The target is a polyisoprenoid-binding protein from Nonomuraea.

Target sequence: MYPSELTGAYTIDPAHSRFGFVARHAMVTKVRGSIPVQEATAQLNAGNPAASTVRVVLDATGIHTGNQLRDDHLRTGDFLDATAHPHITFDSTSVKHLDGDSFEVTGDLTIRGTTRQITVPLDYAGTAVDAQGLTRVGFEGSTVINRKDFGITYNAVLETGGVMISERITLEFDLSAVKTA

Starting minibinder sequence: SMTPAEKVLERFRIVLAGYAKFESEVSELQRQRKPGDGELSARLKRANAFLDAVFDELLALYPEYKILSQ

Folding the sequences together gives this model.
Amino acid sequence: MYPSELTGAYTIDPAHSRFGFVARHAMVTKVRGSIPVQEATAQLNAGNPAASTVRVVLDATGIHTGNQLRDDHLRTGDFLDATAHPHITFDSTSVKHLDGDSFEVTGDLTIRGTTRQITVPLDYAGTAVDAQGLTRVGFEGSTVINRKDFGITYNAVLETGGVMISERITLEFDLSAVKTA
Amino acid sequence: SMTPAEKVLERFRIVLAGYAKFESEVSELQRQRKPGDGELSARLKRANAFLDAVFDELLALYPEYKILSQ
């Protein structure tokens, strides 16, 4: 049972939150990156978590992996096509409270103009009051998507018998939500 | 009778093909996911953990495969 004062409107704090991803090169290693938040809000209901909602808008043009040439390539039509599709969005459609502090948020994920329903497992990581006296609620989780479901089909089949980039993309979430009302 | 080098090359190719096949099968299973289907969610978690283990085998084989395949 969560304290009733946690019910309210929240904004995900981009300075203390990460919307990350892991892409796998079958012949090399893992590539890790993040996509900055443009807007992210939630309505949390402590007494009935299933009534909670969340909406996230990420700025695809800000995709970052620590390598400028790679980041530029990820923005092209081979991957995100970020000029034509500058926003990655998620709109929740349902929330299920599992055991303890575990939840499943189901919603519509839009990447590169294609919308697919996904389910995101999230764990409540705790509550704190920050230096400004604001209530913060932490969440963390991860899920796997297939990039081909969103029309991201670029891959080089190496003549030496390898797939350069795996279809599986792991999405990672470390979220700090600040209560605004 | 395969040499040790030929066995490494063959194993890498077999494991890679298996990874690609299972990845495709897991993707199909994920497309069947419906809101509140906890059993399918648990199956997907186990399947992705298995794929991660297979990928780790590819990473372990890759240094030798790279040398031998040049």
């Amino acid at each position: 049972m969560y304290p009733s004062e946690l019910t309210g409107a929240y904004t995900i704090d981009p300075a203390h939150s990460r919307f990350g991803f892991v892409a796998r090169h079958a012949m090399v290693t893992k590539v890790r990156g993040s996509i900055p938040v443009q807007e992210a809000t939630a309505q949390l209901n402590a007494g009935n978590p299933a009534a909670s909602t969340v909406r996230v808008v990420l700025d695809a043009t800000g995709i970052h992996t620590g390598n400028q040439l790679r980041d530029d390539h990820l923005r092209t039509g081979d991957f995100l096509d970020a000029t034509a599709h500058p926003h990655i969005t998620f709109d929740s459609t349902s929330v299920k409270h599992l055991d303890g502090d575990s939840f499943e948020v189901t919603g519509d994920l839009t990447i590169r103009g294609t919308t697919r329903q996904i389910t995101v497992p999230l764990d409540y990581a705790g509550t704190a009051v920050d230096a400004q006296g604001l209530t913060r609620v932490g969440f963390e989780g991860s899920t796997v998507i297939n990039r081909k479901d969103f029309g991201i089909t670029y891959n080089a089949v190496l003549e030496t018998g390898g797939v350069m980039i795996s279809e599986r993309i792991t999405l990672e979430f470390d979220l700090s939500a600040v209560k605004t009302a | 009778s395969m040499t040790p080098a030929e066995k490494v090359l063959e194993r890498f190719r077999i494991v890679l093909a298996g990874y690609a096949k299972f990845e495709s099968e897991v993707s199909e299973l994920q497309r069947q996911r419906k809101p509140g289907d906890g059993e399918l969610s648990a199956r997907l978690k186990r399947a992705n953990a298995f794929l991660d283990a297979v990928f780790d085998e590819l990473l372990a084989l890759y240094p030798e495969y790279k040398i031998l395949s040049q």

All structures and binding effects described here were predicted by computation, not measured at the bench.

## Mutant 1: R33Y

Arg33 sat in the loop between the binder's two helices, with no contacts to assign because the starting design could not be placed reliably on the target. Given R33Y, the binder was predicted to bind far better. Tyr33 hydrogen-bonded to the target's Glu104 and lay against Glu104 and Thr119. A ring with a polar tip probably suited this polar strand surface, and the mutant became the running best.

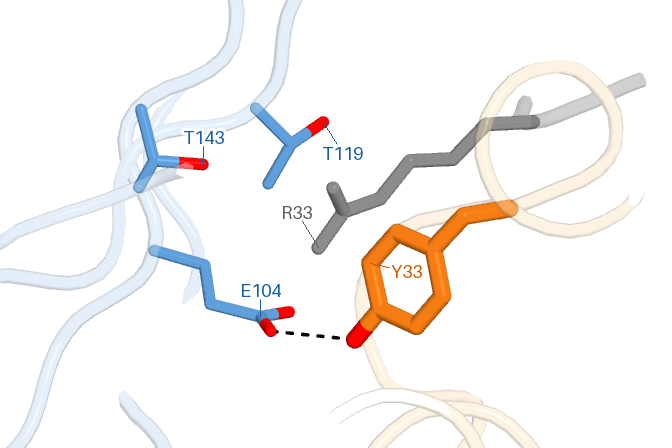
R33Y beside the target's Glu104, Thr119 and Thr143, with the old side chain gray, the new one orange and target residues blue. In every panel, a dashed line is a polar contact in that particular model; a bond that most other predictions lack is treated as absent in the text.

## Mutant 2: D52Y

Next came D52Y, in the binder's second helix, where Asp52 formed salt bridges with the target's Arg24 and Arg168. Predicted binding was greatly diminished, and no reliable binding mode remained. A bulky neutral ring was probably a poor substitute for a carboxylate between two arginines, so Asp52 stayed.

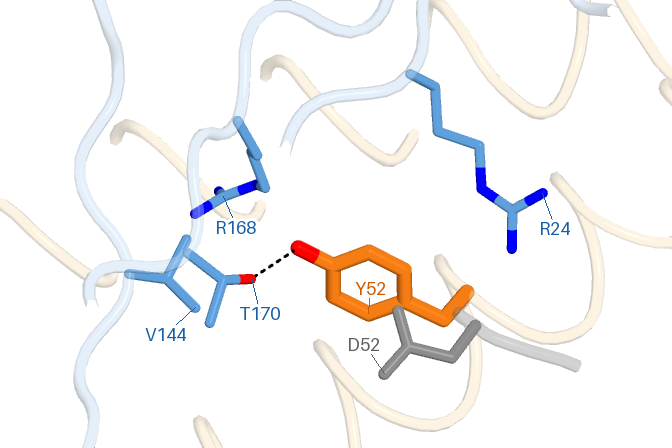
D52Y with the target's Arg24, Val144, Arg168 and Thr170.

## Mutant 3: F12L

F12L changed a first-helix residue that had no persistent contact with the target. Computed binding fell far below the running best. Leu12 and the binder's Leu9 both now touched the target's Thr160, so the contacts did not explain the loss. The ring may have supported the binder's own packing, and Phe12 was retained.

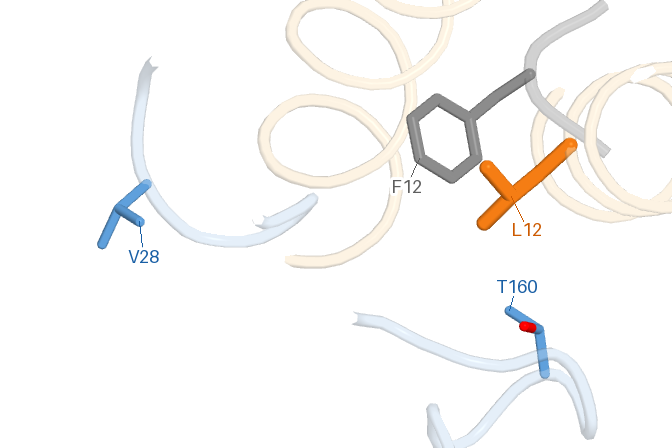
F12L near the target's Val28 and Thr160.

## Mutant 4: F12Y, F55W and P63Q

The binder's Phe12 and Pro63 made no lasting contacts, while Phe55, in the second helix, rested on the target's Arg24. With F12Y, F55W and P63Q, the binder was expected to bind better, and all three were carried forward.

Tyr12 hydrogen-bonded to the target's Thr160 and lay against Thr160 and Gly162. Trp55 spread across the target's Arg24, His25, Met164, Ile165 and Ser166, while Gln63 only grazed Ala26. The binder's Leu9, Leu16 and Asn48 picked up packing, though its Tyr19 lost hydrogen bonds to the target's Ser166 and Arg168. Broader coverage of the target's loops plausibly helped, but no single edit could be credited.

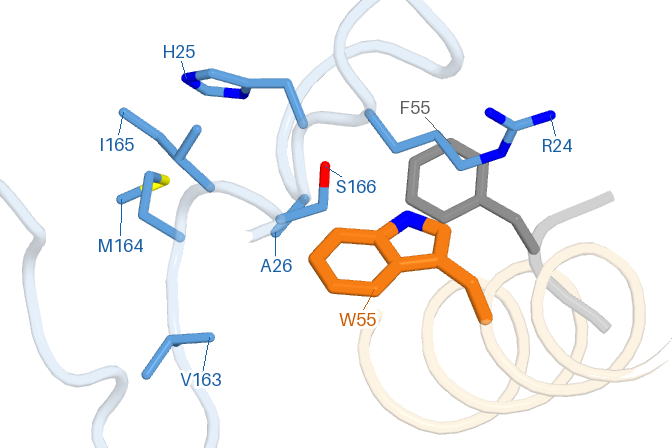
F55W with the target's Arg24 to Ala26 and Val163 to Ser166.

## Mutant 5: E23F

E23F replaced a first-helix glutamate that leaned on the target's Arg168, close to the like charge of Glu167. Predicted binding was essentially unaffected. Phe23 packed against both residues, but the binder's Ser27, Arg31 and Pro35 lost their respective contacts with the target's Asn146, Asp149 and Lys96. Those losses may have offset any relief of repulsion, and the edit was not kept.

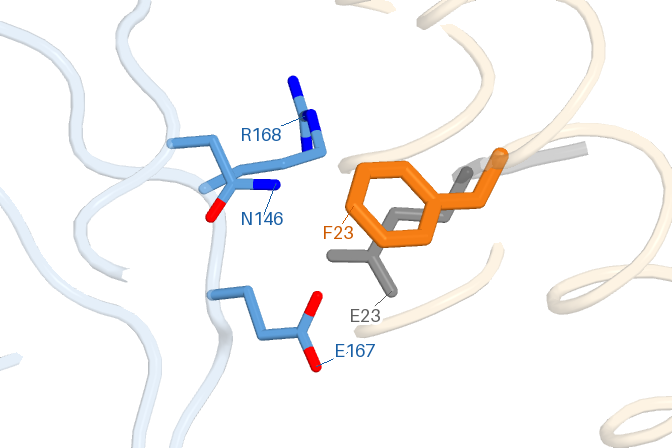
E23F among the target's Asn146, Glu167 and Arg168.

## Mutant 6: Y62H

Y62H altered a second-helix tyrosine that touched the target's Met27, Leu158, Glu159 and Thr160 and hydrogen-bonded to Glu159. Computed binding was about level with the running best, which stayed in place. His62 kept only the Leu158 contact, while the binder's Tyr65 moved against Glu159. Much of Tyr62's contact thus seemed dispensable, perhaps because its neighbor could compensate.

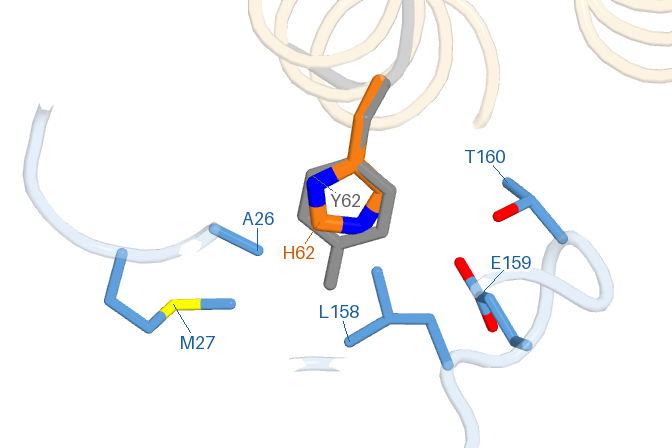
Y62H with the target's Ala26, Met27 and Leu158 to Thr160.

## Mutant 7: Y62R and Y65T

The binder's Tyr62 lay against the target's Met27 and Leu158 to Thr160, and Tyr65, a turn along, against Thr160. Given Y62R and Y65T, the binder was predicted to bind worse, and both were dropped. Arg62 reached Met27 and Leu158, but Thr65 hardly met Thr160. The binder's Tyr12, Asp52 and Trp55 also lost some packing, despite new hydrogen bonds from Tyr19 and Glu23. Removing both rings may have left this loop poorly supported.

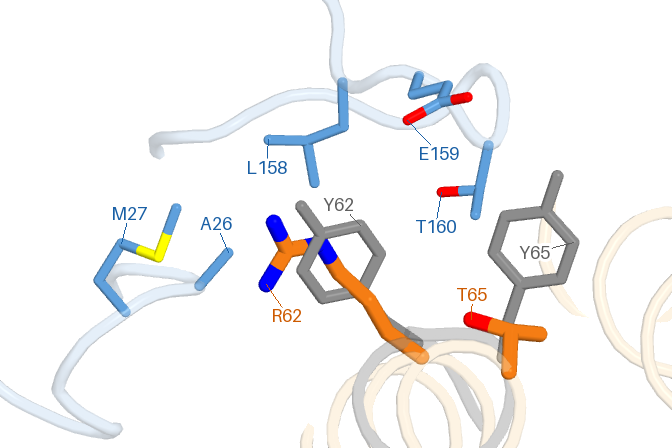
Y62R and Y65T beside the target's Ala26, Met27 and Leu158 to Thr160.

## Mutant 8: W55S

W55S removed the binder's indole from the target's Arg24, His25 and Met164 to Ser166. Modelled binding was diminished, so Trp55 stayed. Ser55 reached only Arg24, and the binder's Ser27 and Asn48 lost contacts too. Serine was presumably too small to span the two target loops.

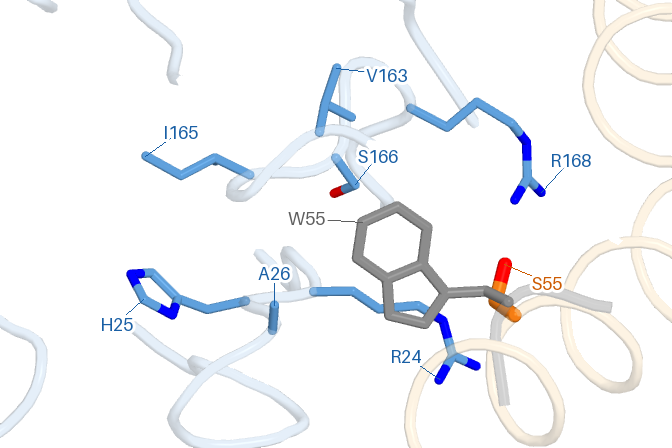
W55S with the target's Arg24 to Ala26, Val163, Ile165, Ser166 and Arg168.

## Mutant 9: P35A and W55M

P35A and W55M changed the binder's loop proline, which rested on the target's Lys96, and the tryptophan spanning the Arg24 and Ile165 loops. Predicted binding dropped far below the running best, and neither was kept. Ala35 touched the target's Lys96 and Glu104, but Met55, like serine, reached only Arg24. A flexible chain apparently could not replace the broad ring, though losing proline may have added to the cost.

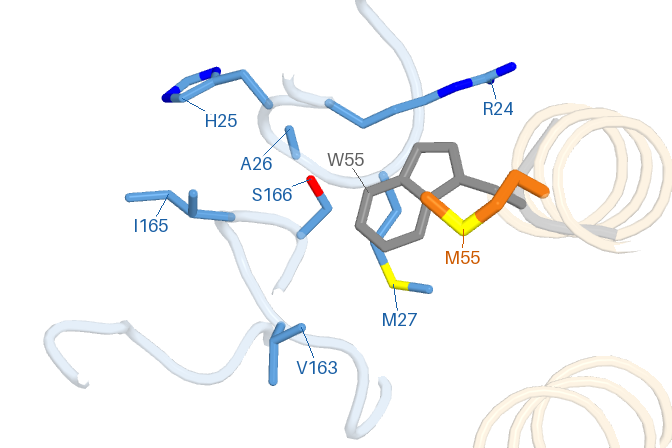
W55M with the target's Arg24 to Met27, Val163, Ile165 and Ser166.

## Mutant 10: P35L

The binder's Pro35 lay against the target's Lys96. With P35L alone, the binder was expected to bind worse. Leu35 kept that contact and added the target's Glu104, so lost packing was not the explanation. Proline, which was retained, may have held the loop in a useful shape.

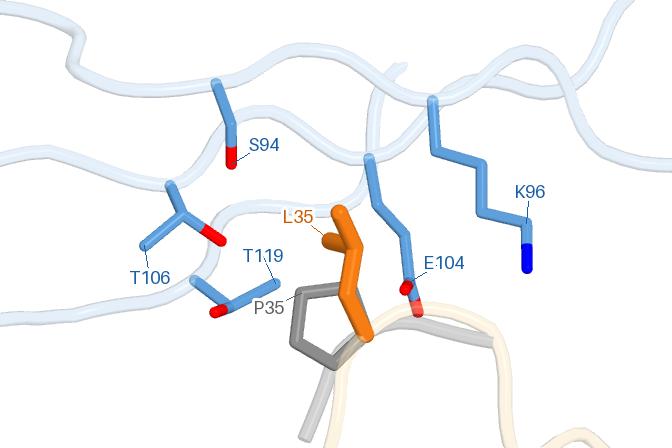
P35L over the target's Ser94, Lys96, Glu104, Thr106 and Thr119.

## Mutant 11: E23I and R31K

E23I and R31K both lay in the binder's first helix, where Glu23 touched the target's Arg168 and Arg31 paired with Asp149. Predicted binding was greatly diminished, with no dependable placement, and both were discarded. Isoleucine's branching or lysine's shorter reach could have been responsible. The salt bridge alone seemed an incomplete explanation, since E23F had lost it without a net penalty.

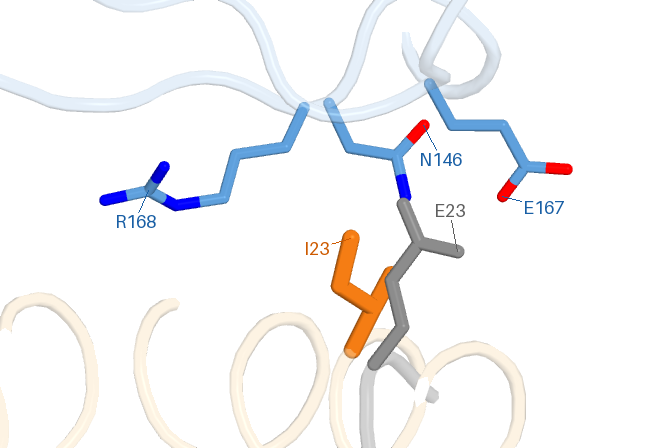
E23I near the target's Asn146, Glu167 and Arg168.

## Mutant 12: R31K and Y62Q

Here R31K, at the salt bridge to the target's Asp149, was combined with Y62Q, at the ring against Met27 and Leu158 to Thr160. Computed binding fell far short of the running best, which was unchanged. Again no reliable complex emerged. The shared edit cast suspicion on lysine, which offers fewer hydrogen bonds than arginine, but R31K was never tested alone.

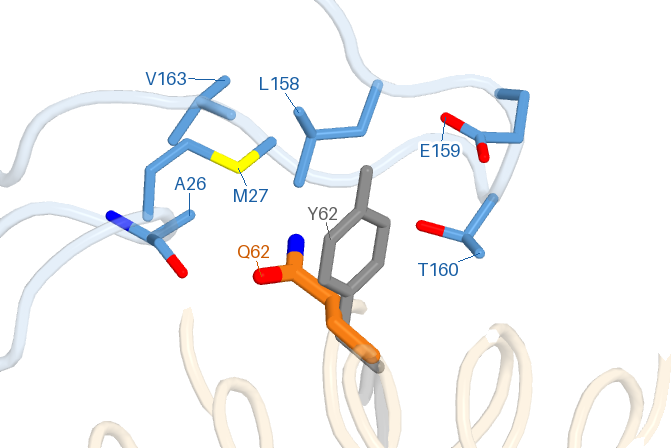
Y62Q, laid onto the earlier design's pose, with the target's Ala26, Met27, Leu158 to Thr160 and Val163.

## Mutant 13: Y19E, E23D and N48D

Three binder residues met the target's Arg168: Tyr19 brushed it, Glu23 leaned on it, and Asn48 hydrogen-bonded to it while also touching Val144. Given Y19E, E23D and N48D, the binder was predicted to bind worse, and none was kept.

Glu19 made no stable contact, Asp23 still touched Arg168, and Asp48 formed a salt bridge with it. The binder's Asp52 lost its own bridge to Arg168 and gained one to the target's Lys30. The added acids may have competed for one arginine and disturbed the existing network.

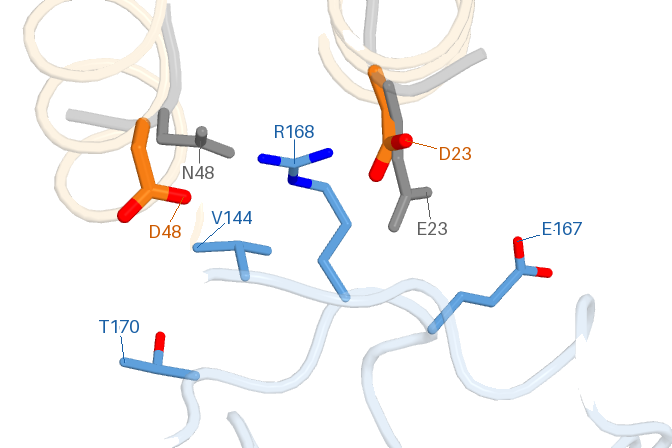
N48D and E23D around the target's Val144, Glu167, Arg168 and Thr170.

## Mutant 14: S24A and L59D

S24A changed a first-helix residue with no regular target contact, and L59D a second-helix leucine resting on the target's Ala26 and Thr29. Predicted binding was enhanced, and this mutant became the running best. Ala24 remained out of contact, while Asp59 kept Ala26 and hydrogen-bonded to the backbone of the target's Met27. That bond may have anchored the loop, while alanine may have steadied the binder's helix; the two effects were not separated.

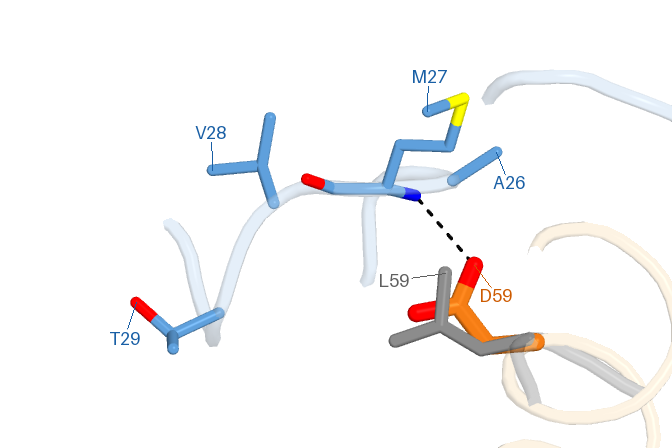
L59D beside the target's Ala26 to Thr29.

## Mutant 15: E23K, D56S and K66A

E23K, D56S and K66A changed three binder charges. Glu23 sat by the target's Glu167 and Arg168, Asp56 paired with Arg24, and Lys66 paired with Glu159. Computed binding was far below the running best, with no trustworthy arrangement, so all three were dropped. Removing two salt bridges while placing a lysine near Arg168 probably spoiled the charge match.

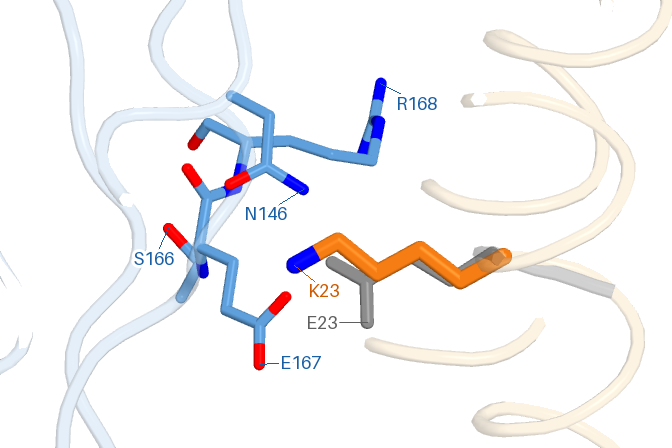
E23K, laid onto the earlier design's pose, with the target's Asn146 and Ser166 to Arg168.

## Mutant 16: Y33K and Y62R

The binder's Tyr33 lay on the target's Glu104 and Thr119, and Tyr62 on Met27 and Leu158 to Thr160. With Y33K and Y62R, the binder was expected to bind worse, and both tyrosines stayed.

Lys33 formed a salt bridge with Glu104 but lost the packing. Arg62 touched Leu158 and hydrogen-bonded to the backbone of the target's Ala26, while the binder's Asp59 lost its hold on that loop and Lys66 its bridge to Glu159. The new polar contacts apparently did not repay these losses.

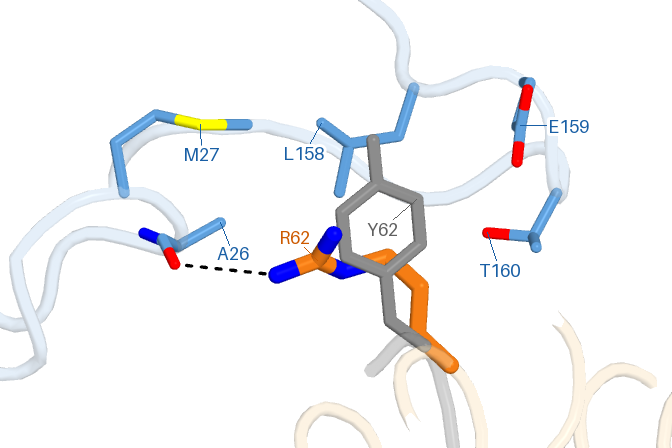
Y62R with the target's Ala26, Met27 and Leu158 to Thr160.

## Mutant 17: Y12N, L16H and D59M

Y12N, L16H and D59M changed the binder's Tyr12, on the target's Thr160 and Gly162, Leu16, on Gly162, and Asp59, on Ala26 and the Met27 backbone. Predicted binding was diminished, and none was kept. Asn12 retained only packing on Thr160, His16 still met Gly162, and Met59 touched Ala26 and Leu158. Hydrogen bonds from binder positions 12, 13, 59 and 62 disappeared, which plausibly loosened both target loops.

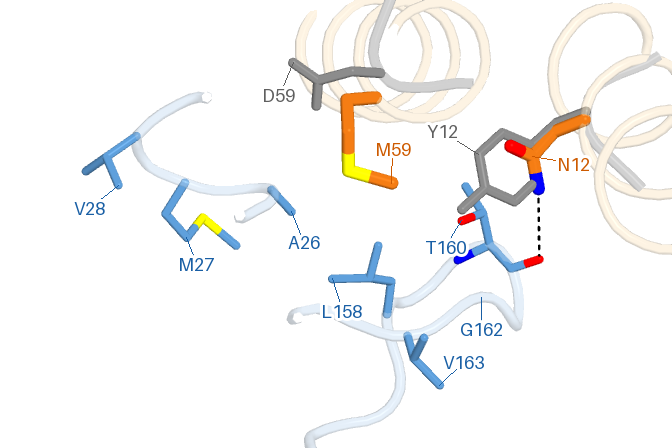
D59M and Y12N with the target's Ala26 to Val28, Leu158, Thr160, Gly162 and Val163.

## What the predictions favor

The best design overall was mutant 14, carrying F12Y, S24A, R33Y, F55W, L59D and P63Q. It was predicted to bind far better than the start, with a confidently modelled interface.

Final sequence: SMTPAEKVLERYRIVLAGYAKFEAEVSELQRQYKPGDGELSARLKRANAFLDAVWDELDALYQEYKILSQ

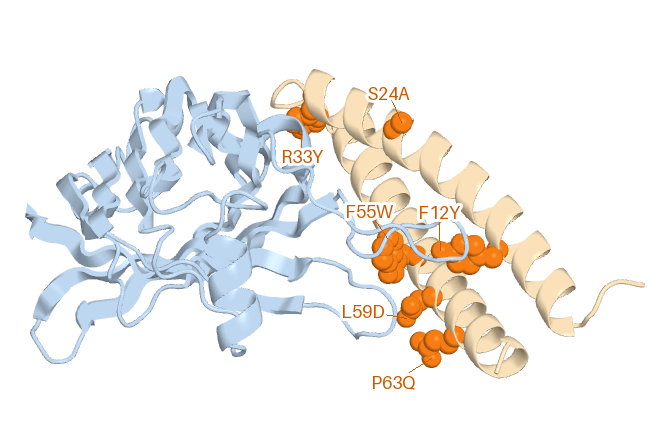
The final complex, with the target pale blue, the binder pale orange and side chains that differ from the start as orange spheres.

The predictions favored aromatic binder residues at three sites: Tyr33 on the target's Glu104 and Thr119, Trp55 across the Arg24 and Ile165 loops, and Tyr12 against Thr160 and Gly162. Binder position 62 tolerated histidine as well as tyrosine, and position 23 accepted phenylalanine, both without gain.

Among polar contacts, the predictions most clearly favored the binder's Asp52 between the target's Arg24 and Arg168. With evidence only from combined edits, they also supported keeping Asp56 by the target's Arg24, Lys66 by Glu159, Arg31 by Asp149, neutral Asn48 by Arg168, and Asp59 at the Met27 backbone.

They argued against shrinking the binder's Trp55, replacing Pro35, putting leucine at 12 or tyrosine at 52 and, less certainly, using lysine at 31 or arginine at 62, or crowding more acids around the target's Arg168.